Mutations in a minibinder against an MPN domain-containing protein

The target is an MPN domain-containing protein from Planctomycetota.

Target sequence: MLKLEIPNDIFADMLAQARAEAPIECCGILAGSGGRVEKLYKIANAESRNDHFMMEPEQQFAAVKDIRSASLDMLAIYHSHPETPARPSAEDIRLALTPGVVYLIVSLHGSNGGLAVKGFQIEDGNVTEVPVEVLQK

Starting binder sequence: MLFLLLQSFLSYSDKEFEKDVKKMIKKIAKAEDEEESDKLTKKLFKKIYEEYKKAKENPDENNEKKIDAFRSFQQLFNVPNLREFGRALKQ

The two are predicted to dock like this:
């Protein structure tokens, strides 16, 4: 995937989730085609912690089923870092086992004390940044 | 890799739980259509998740390994074709 393209309204909704659930990590799935996101699946964090996340399995299952039914691709799995930078942790890297997706990190504690959103391709522990573009209508 | 991650989780669970899970997997492998497979697969994942929750409530060395095994296993739920998942579990 050359880049991840996110419509502004979906991006804003994802950020609203991250802000509303802080200091607990939020998570979810972005689906679409050709690297362009078309649908956001917000998924509850089953562990309710600020240092890692686990998608609630019934919601995760429902999202995967809906993506299949809609003939979309899973483009990204996202989670928030309420108090740390937009960089994958060792645990994030270890658990990056879903092939072909971008791992998107929404940090509420960026280098300027504000928002930072970054995408990563993670394969066999190797981390490569993927460009993330927010689309204006 | 799915079978290895599930086997890892089951290795930290008691024999009765493992027996029940294997029985459910056989039912998934025999499912006649996608709707039946999805229903059985959802039931299986709910059962495994309940076992994970019990481990979280009673932390010890074994249960911490079980928790970690579940986190890895869950990442493969993102595979979009659940009937192929059930058939792969049969092998």
């Amino acid at each position: 995937m050359l880049k991840l393209e996110i419509p502004n309204d979906i991006f804003a909704d994802m950020l609203a989730q991250a802000r509303a659930e802080a200091p607990i990590e939020c998570c979810g799935i972005l689906a679409g085609s050709g690297g362009r996101v078309e649908k956001l699946y917000k998924i509850a964090n089953a562990e309710s912690r600020n240092d890692h996340f686990m998608m609630e399995p019934e919601q995760q299952f429902a999202a995967v089923k809906d993506i299949r039914s809609a003939s979309l691709d899973m483009l990204a799995i996202y989670h928030s870092h309420p108090e740390t930078p937009a960089r994958p942790s060792a645990e994030d890297i270890r658990l990056a086992l879903t092939p072909g997706v971008v791992y998107l990190i929404v940090s509420l504690h960026g280098s300027n004390g504000g928002l930072a959103v970054k995408g990563f391709q993670i394969e066999d522990g190797n981390v490569t940044e993927v460009p993330v573009e927010v689309l204006q209508k | 890799m799915l079978f290895l991650l599930l086997q890892s989780f089951l290795s930290y669970s008691d024999k009765e739980f493992e027996k029940d899970v294997k029985k459910m997997i056989k039912k998934i492998a025999k499912a006649e259509d996608e709707e039946e497979s999805d229903k059985l697969t959802k039931k299986l994942f709910k059962k495994i998740y309940e076992e994970y929750k019990k481990a979280k409530e009673n932390p010890d060395e074994n249960n911490e390994k079980k928790i970690d095994a579940f986190r890895s296993f869950q990442q493969l739920f993102n595979v979009p074709n659940l009937r192929e998942f059930g058939r792969a579990l049969k092998q």

All structures and binding changes described here are computer predictions, not laboratory measurements.

Step 1. K42E gives a predicted gain and is carried forward. On binder helix 3, Lys42 rests against the target's Phe61. Glutamate keeps that contact and adds a salt bridge to target Lys65, so the benefit plausibly comes from replacing a like charge with a complementary one.

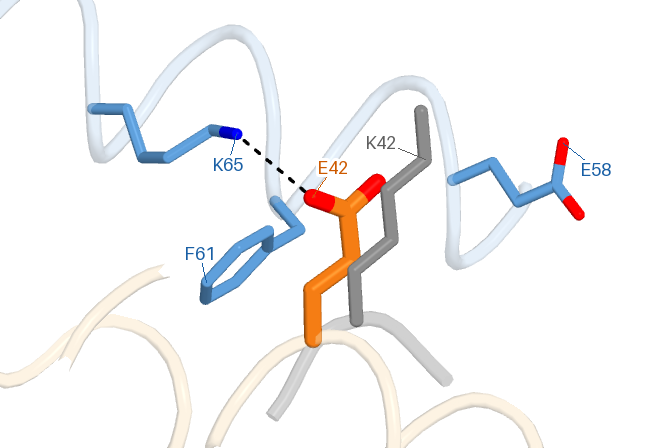
K42E beside target Glu58, Phe61 and Lys65, with the old side chain gray, the new one orange and target residues blue. Here and below, any dashes link polar atoms that lie close in one sampled model; the discussion ignores those that don't recur across predictions.

Step 2. F45I+E57K+S72K+Q74M brings a large predicted gain, and all four mutations join the parent sequence. Ile45 packs against target Pro57 and Phe61, where phenylalanine had no steady contact. On helix 4, Met74 gives up glutamine's side-chain hydrogen bonds and packs against Pro57, keeping a backbone hydrogen bond to target Gln60. Lys72 reaches target Leu97, though close to the like-charged Arg94, while binder Lys57 makes no steady contact. Better nonpolar packing around Pro57 may explain the result, but no single mutation can be credited.

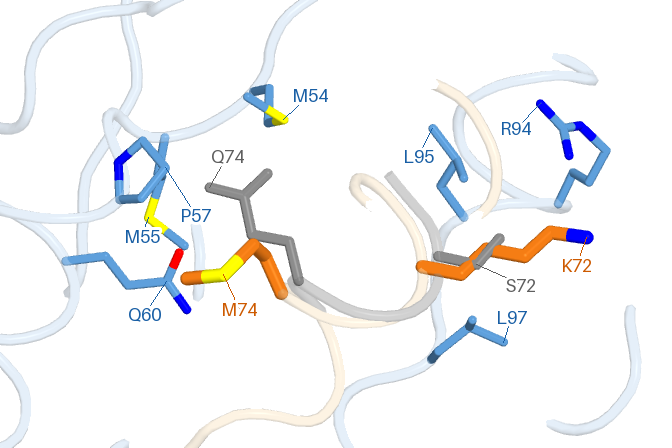
Q74M and S72K with target Met54, Pro57, Gln60, Arg94 and Leu97.

Step 3. D38L+E42Q+R71W+V79E produces a predicted loss. Leu38 drops the salt bridge to target Arg68, although Glu79 makes a new one, and Gln42 stays on target Phe61. Trp71 packs broadly but gives up arginine's salt bridge to target Glu47 and hydrogen bond to His52. The added bulk may not compensate for these polar links.

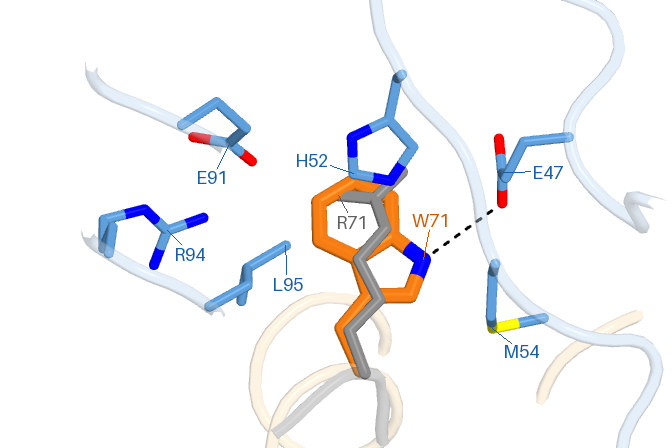
R71W among target Glu47, His52, Met54 and Leu95.

Step 4. With F70E, the predicted loss is large. Phe70, on binder helix 4, covers target Met54 and Pro57, whereas glutamate finds no steady partner. Binder Gln75 and Leu76 also lose contacts. The ring appears to anchor the helix on a nonpolar patch that offers a carboxylate little.

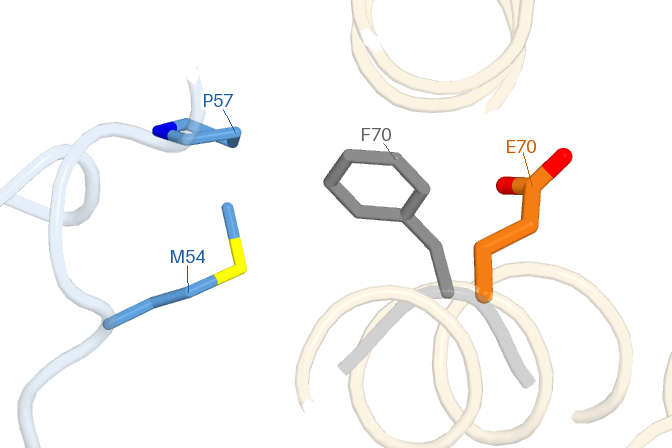
F70E near target Met54 and Pro57.

Step 5. I45R also causes a large predicted loss. Arginine still touches target Pro57 and Phe61 and reaches Glu58, but forms no salt bridge there. Placing an unpaired charge against two nonpolar rings is probably costly compared with the compact isoleucine.

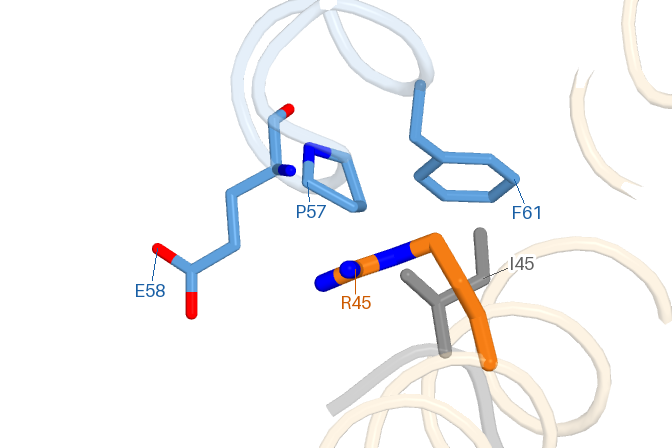
I45R beside target Pro57, Glu58 and Phe61.

Step 6. A predicted loss follows Y49R. Tyr49, on binder helix 3, lies against target Glu56 and Pro57. Arginine trades that packing for salt bridges to Glu56 and Glu58. Solvent-exposed ion pairs often contribute little, and these seem worth less than a ring against the proline.

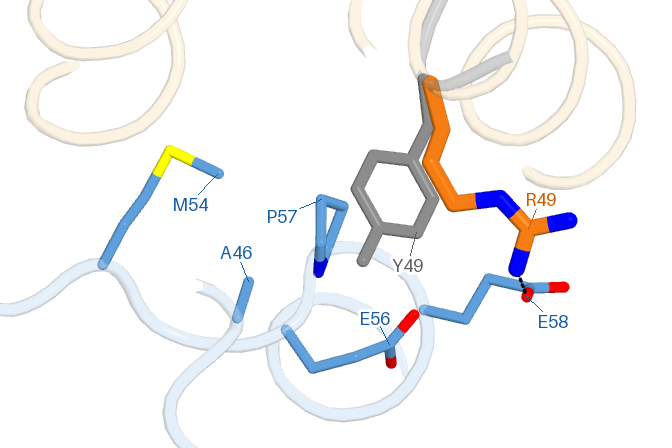
Y49R with target Glu56, Pro57 and Glu58.

Step 7. F77M leaves predicted binding essentially unchanged, and the parent sequence stays. From the loop after binder helix 4, either side chain packs against target Phe61, suggesting that this contact does not require an aromatic ring.

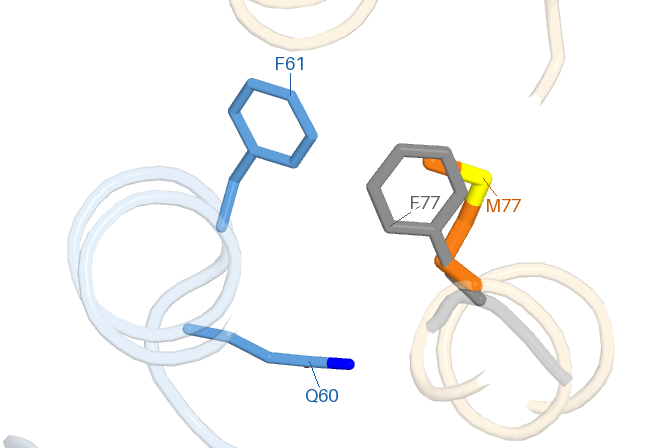
F77M beside target Gln60 and Phe61.

Step 8. V79Y is neutral in the prediction and is not kept. Val79, on binder helix 5, has no steady target contact, and the larger tyrosine only grazes target Val64 and Arg68. There appears to be room for bulk here, but little reward.

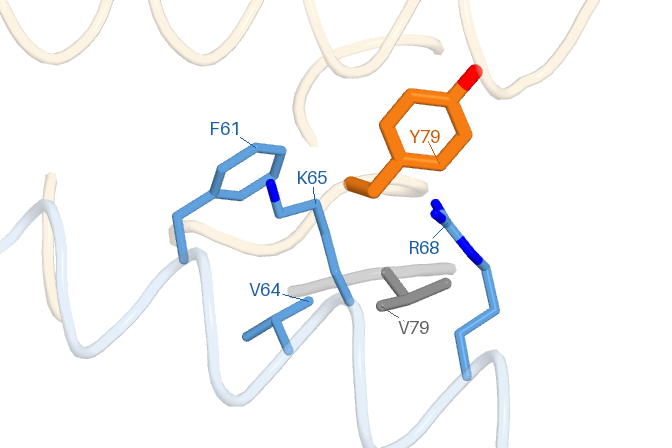
V79Y near target Phe61, Val64, Lys65 and Arg68.

Step 9. E34D+D38S+R71K+K72V results in a predicted loss. Asp34 keeps the salt bridge to target Arg68, but Ser38 loses its own and scarcely reaches Phe61 and Lys65. Lys71 retains only packing on target Met54, and Val72 hardly touches Leu97. The shorter side chains seem to thin the interface on both helices, even though they ease the like-charge crowding at target Arg94.

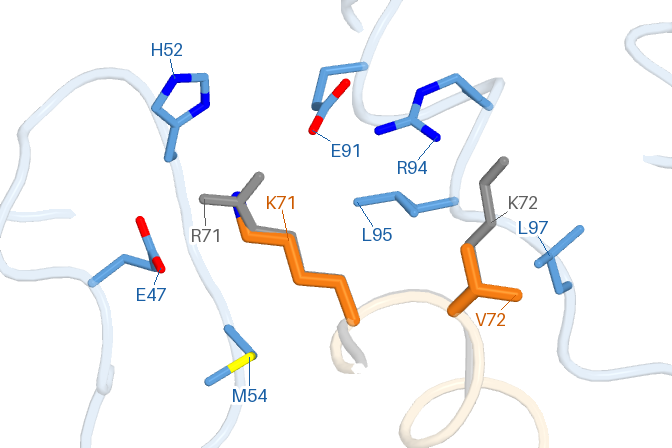
R71K and K72V with target Glu47, His52, Met54, Arg94 and Leu97.

Step 10. For D38N+K56M+R71Q+L76K, the result is a predicted loss. Asn38 lets go of target Phe61 and Arg68. Gln71 hydrogen-bonds to target Glu47 and His52, but lacks arginine's charge and its packing on Met54 and Leu95. Met56 only brushes target Glu47, as lysine did, and Lys76 stays on Leu97. The two missing salt bridges are a plausible cause.

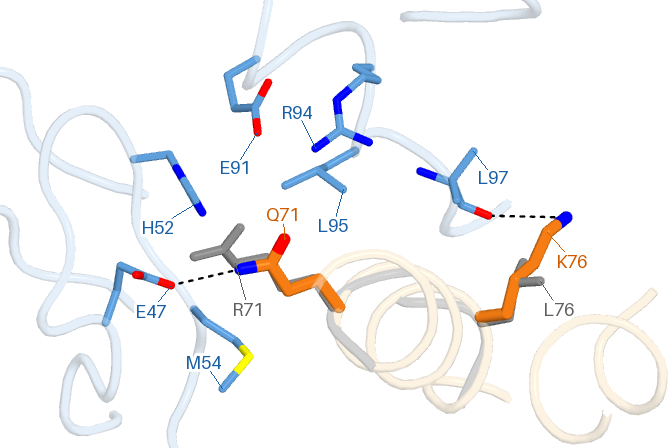
R71Q and L76K with target Glu47, His52, Leu95 and Leu97.

Step 11. D38Y+I45L+Y52R+F77Y leads to a large predicted loss. Tyr38 holds only target Lys65, and Leu45 keeps Phe61 but leaves Pro57. Binder Arg52 forms a salt bridge to target Glu47 at the price of tyrosine's packing on Met54, while Tyr77 remains on Phe61. Reduced coverage of the nonpolar patch may contribute, along with the broken link to target Arg68.

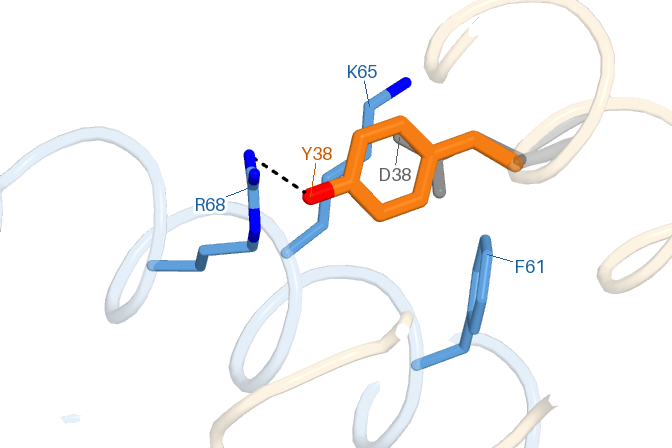
D38Y beside target Phe61, Lys65 and Arg68.

Step 12. The predicted loss from D38P+I45L+R71K+Q75G is large. Pro38 nearly leaves the interface, and both of the binder's salt bridges to target Arg68 disappear. Leu45 preserves isoleucine's contacts this time. Lys71 pairs with target Glu47 but misses His52 and Met54, and Gly75 keeps backbone bonding to Thr98 without packing on Leu95 and Leu97. Proline and glycine may also destabilize their helices.

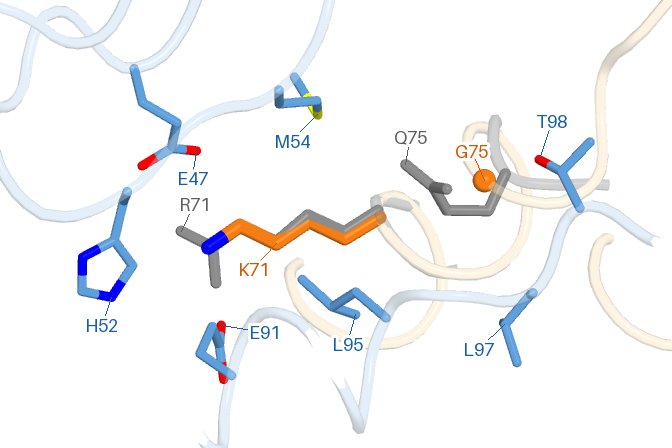
R71K and Q75G with target Glu47, His52, Leu95, Leu97 and Thr98.

Step 13. N81S yields a predicted gain and enters the parent sequence. Neither residue at this helix 5 position contacts the target steadily, so direct contacts do not explain the result. Elsewhere, binder Glu42 regains the salt bridge to target Lys65 that lapsed in step 2, Ile45 reaches target Glu58, and Val79 meets target Phe61. A small change in how the binder sits is possible.

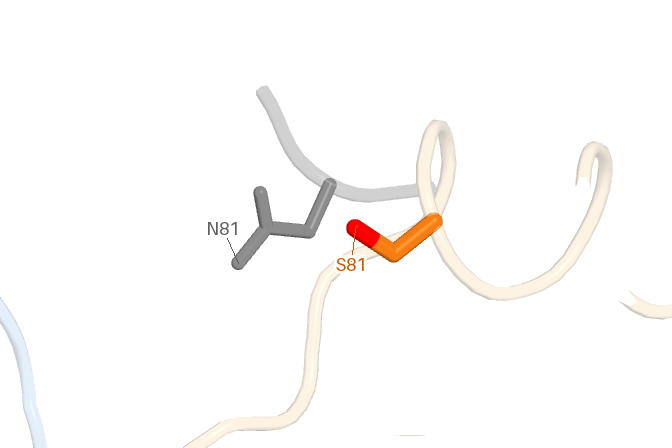
N81S, with no target residue close enough to be drawn.

Step 14. Y49F+D68A+L76E+V79D shows a large predicted loss. Phe49 keeps tyrosine's packing and adds target Ala46. However, binder Ala68 loses the salt bridge to target Arg94, Glu76 leaves Leu97, and Asp79 leaves Phe61. These three are the likelier causes, particularly as two put acids where nonpolar side chains were packed.

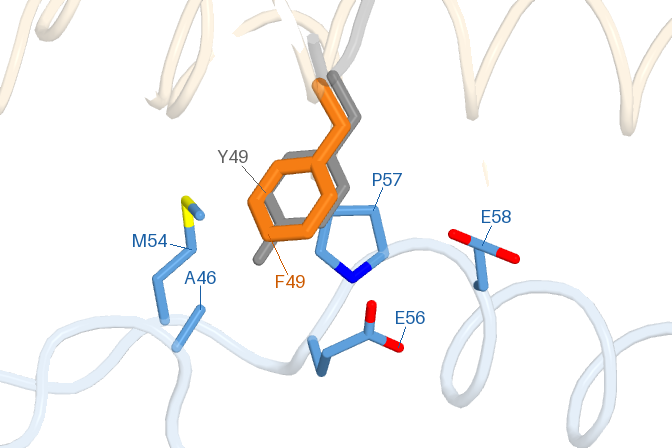
Y49F with target Ala46, Glu56 and Pro57.

Step 15. L76I makes no appreciable predicted difference and is set aside. Both isomers pack against target Leu97 from binder helix 4, so the exact branching seems unimportant.

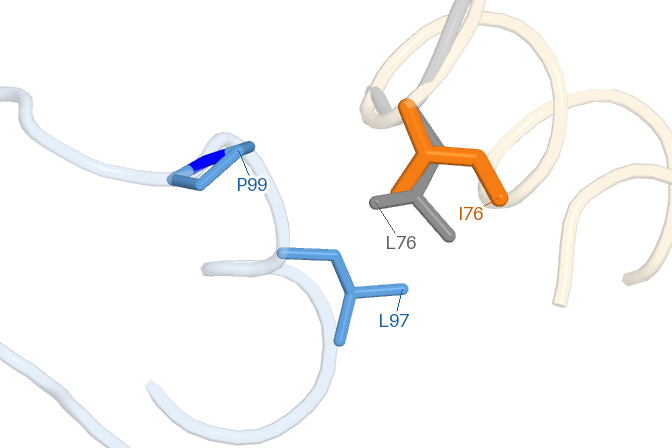
L76I near target Leu97 and Pro99.

Step 16. F3K+Y49W+R71K+Q75N comes with a large predicted loss. Binder position 3 makes no steady contact before or after. Trp49 adds packing on target Ala46 and Met54 and a hydrogen bond to Glu56, but Lys71 keeps only Leu95, and the shorter Asn75 loses Leu97. The weakened hold of helix 4 may outweigh the tryptophan's additions, though an effect of Lys3 on the fold cannot be excluded.

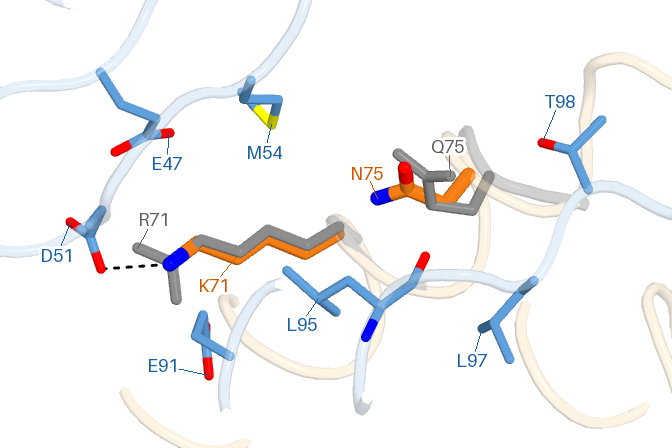
R71K and Q75N with target Glu47, Met54, Leu95, Leu97 and Thr98.

Step 17. Predicted binding holds level with E34Q, which is not adopted. Glutamine on binder helix 3 still packs against target Arg68 without the salt bridge. That ion pair appears dispensable, at least with binder Asp38 in place.

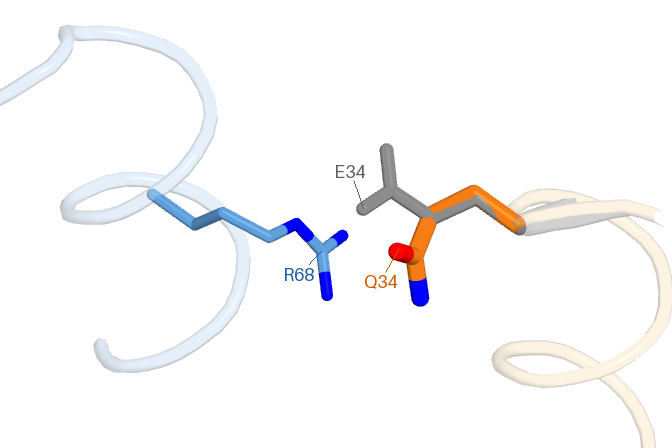
E34Q beside target Arg68.

The best design is the parent sequence from step 13, carrying K42E+F45I+E57K+S72K+Q74M+N81S. It shows a large predicted gain over the start, and its interface is modelled with confidence.

Final binder sequence: MLFLLLQSFLSYSDKEFEKDVKKMIKKIAKAEDEEESDKLTEKLIKKIYEEYKKAKKNPDENNEKKIDAFRKFMQLFNVPSLREFGRALKQ

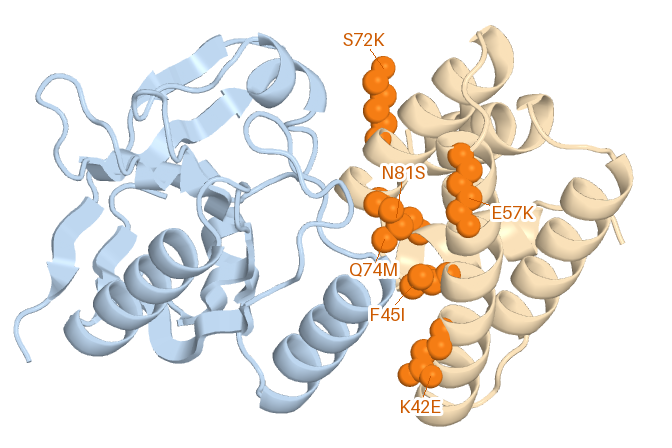
The final complex, with the target pale blue, the binder pale orange and side chains that differ from the start as orange spheres.

The predictions favor, above all, nonpolar coverage of the target's Met54, Pro57 and Phe61. The clearest evidence is for binder Phe70, Ile45 and Tyr49, where single charged replacements each give a predicted loss, even when they form salt bridges. Binder Met74 and Tyr52 extend this coverage. Positions 76 and 77 accept similar hydrophobic side chains.

Around that core, the predictions favor matched charges: binder Glu42 toward target Lys65, Asp38 toward target Arg68, Asp68 toward target Arg94, and Arg71 toward target Glu47 and His52. Binder Gln75 adds packing on target Leu95 and Leu97 and hydrogen bonds to Thr98. Every variant replacing Asp38, Asp68, Arg71 or Gln75 shows a predicted loss, but always alongside other mutations, so their individual importance remains uncertain. Ser81 is favored without a steady contact of its own. On this evidence, the changes to avoid are charges on the nonpolar patch, shorter side chains at binder positions 71 and 75, and proline or glycine within the contacting helices.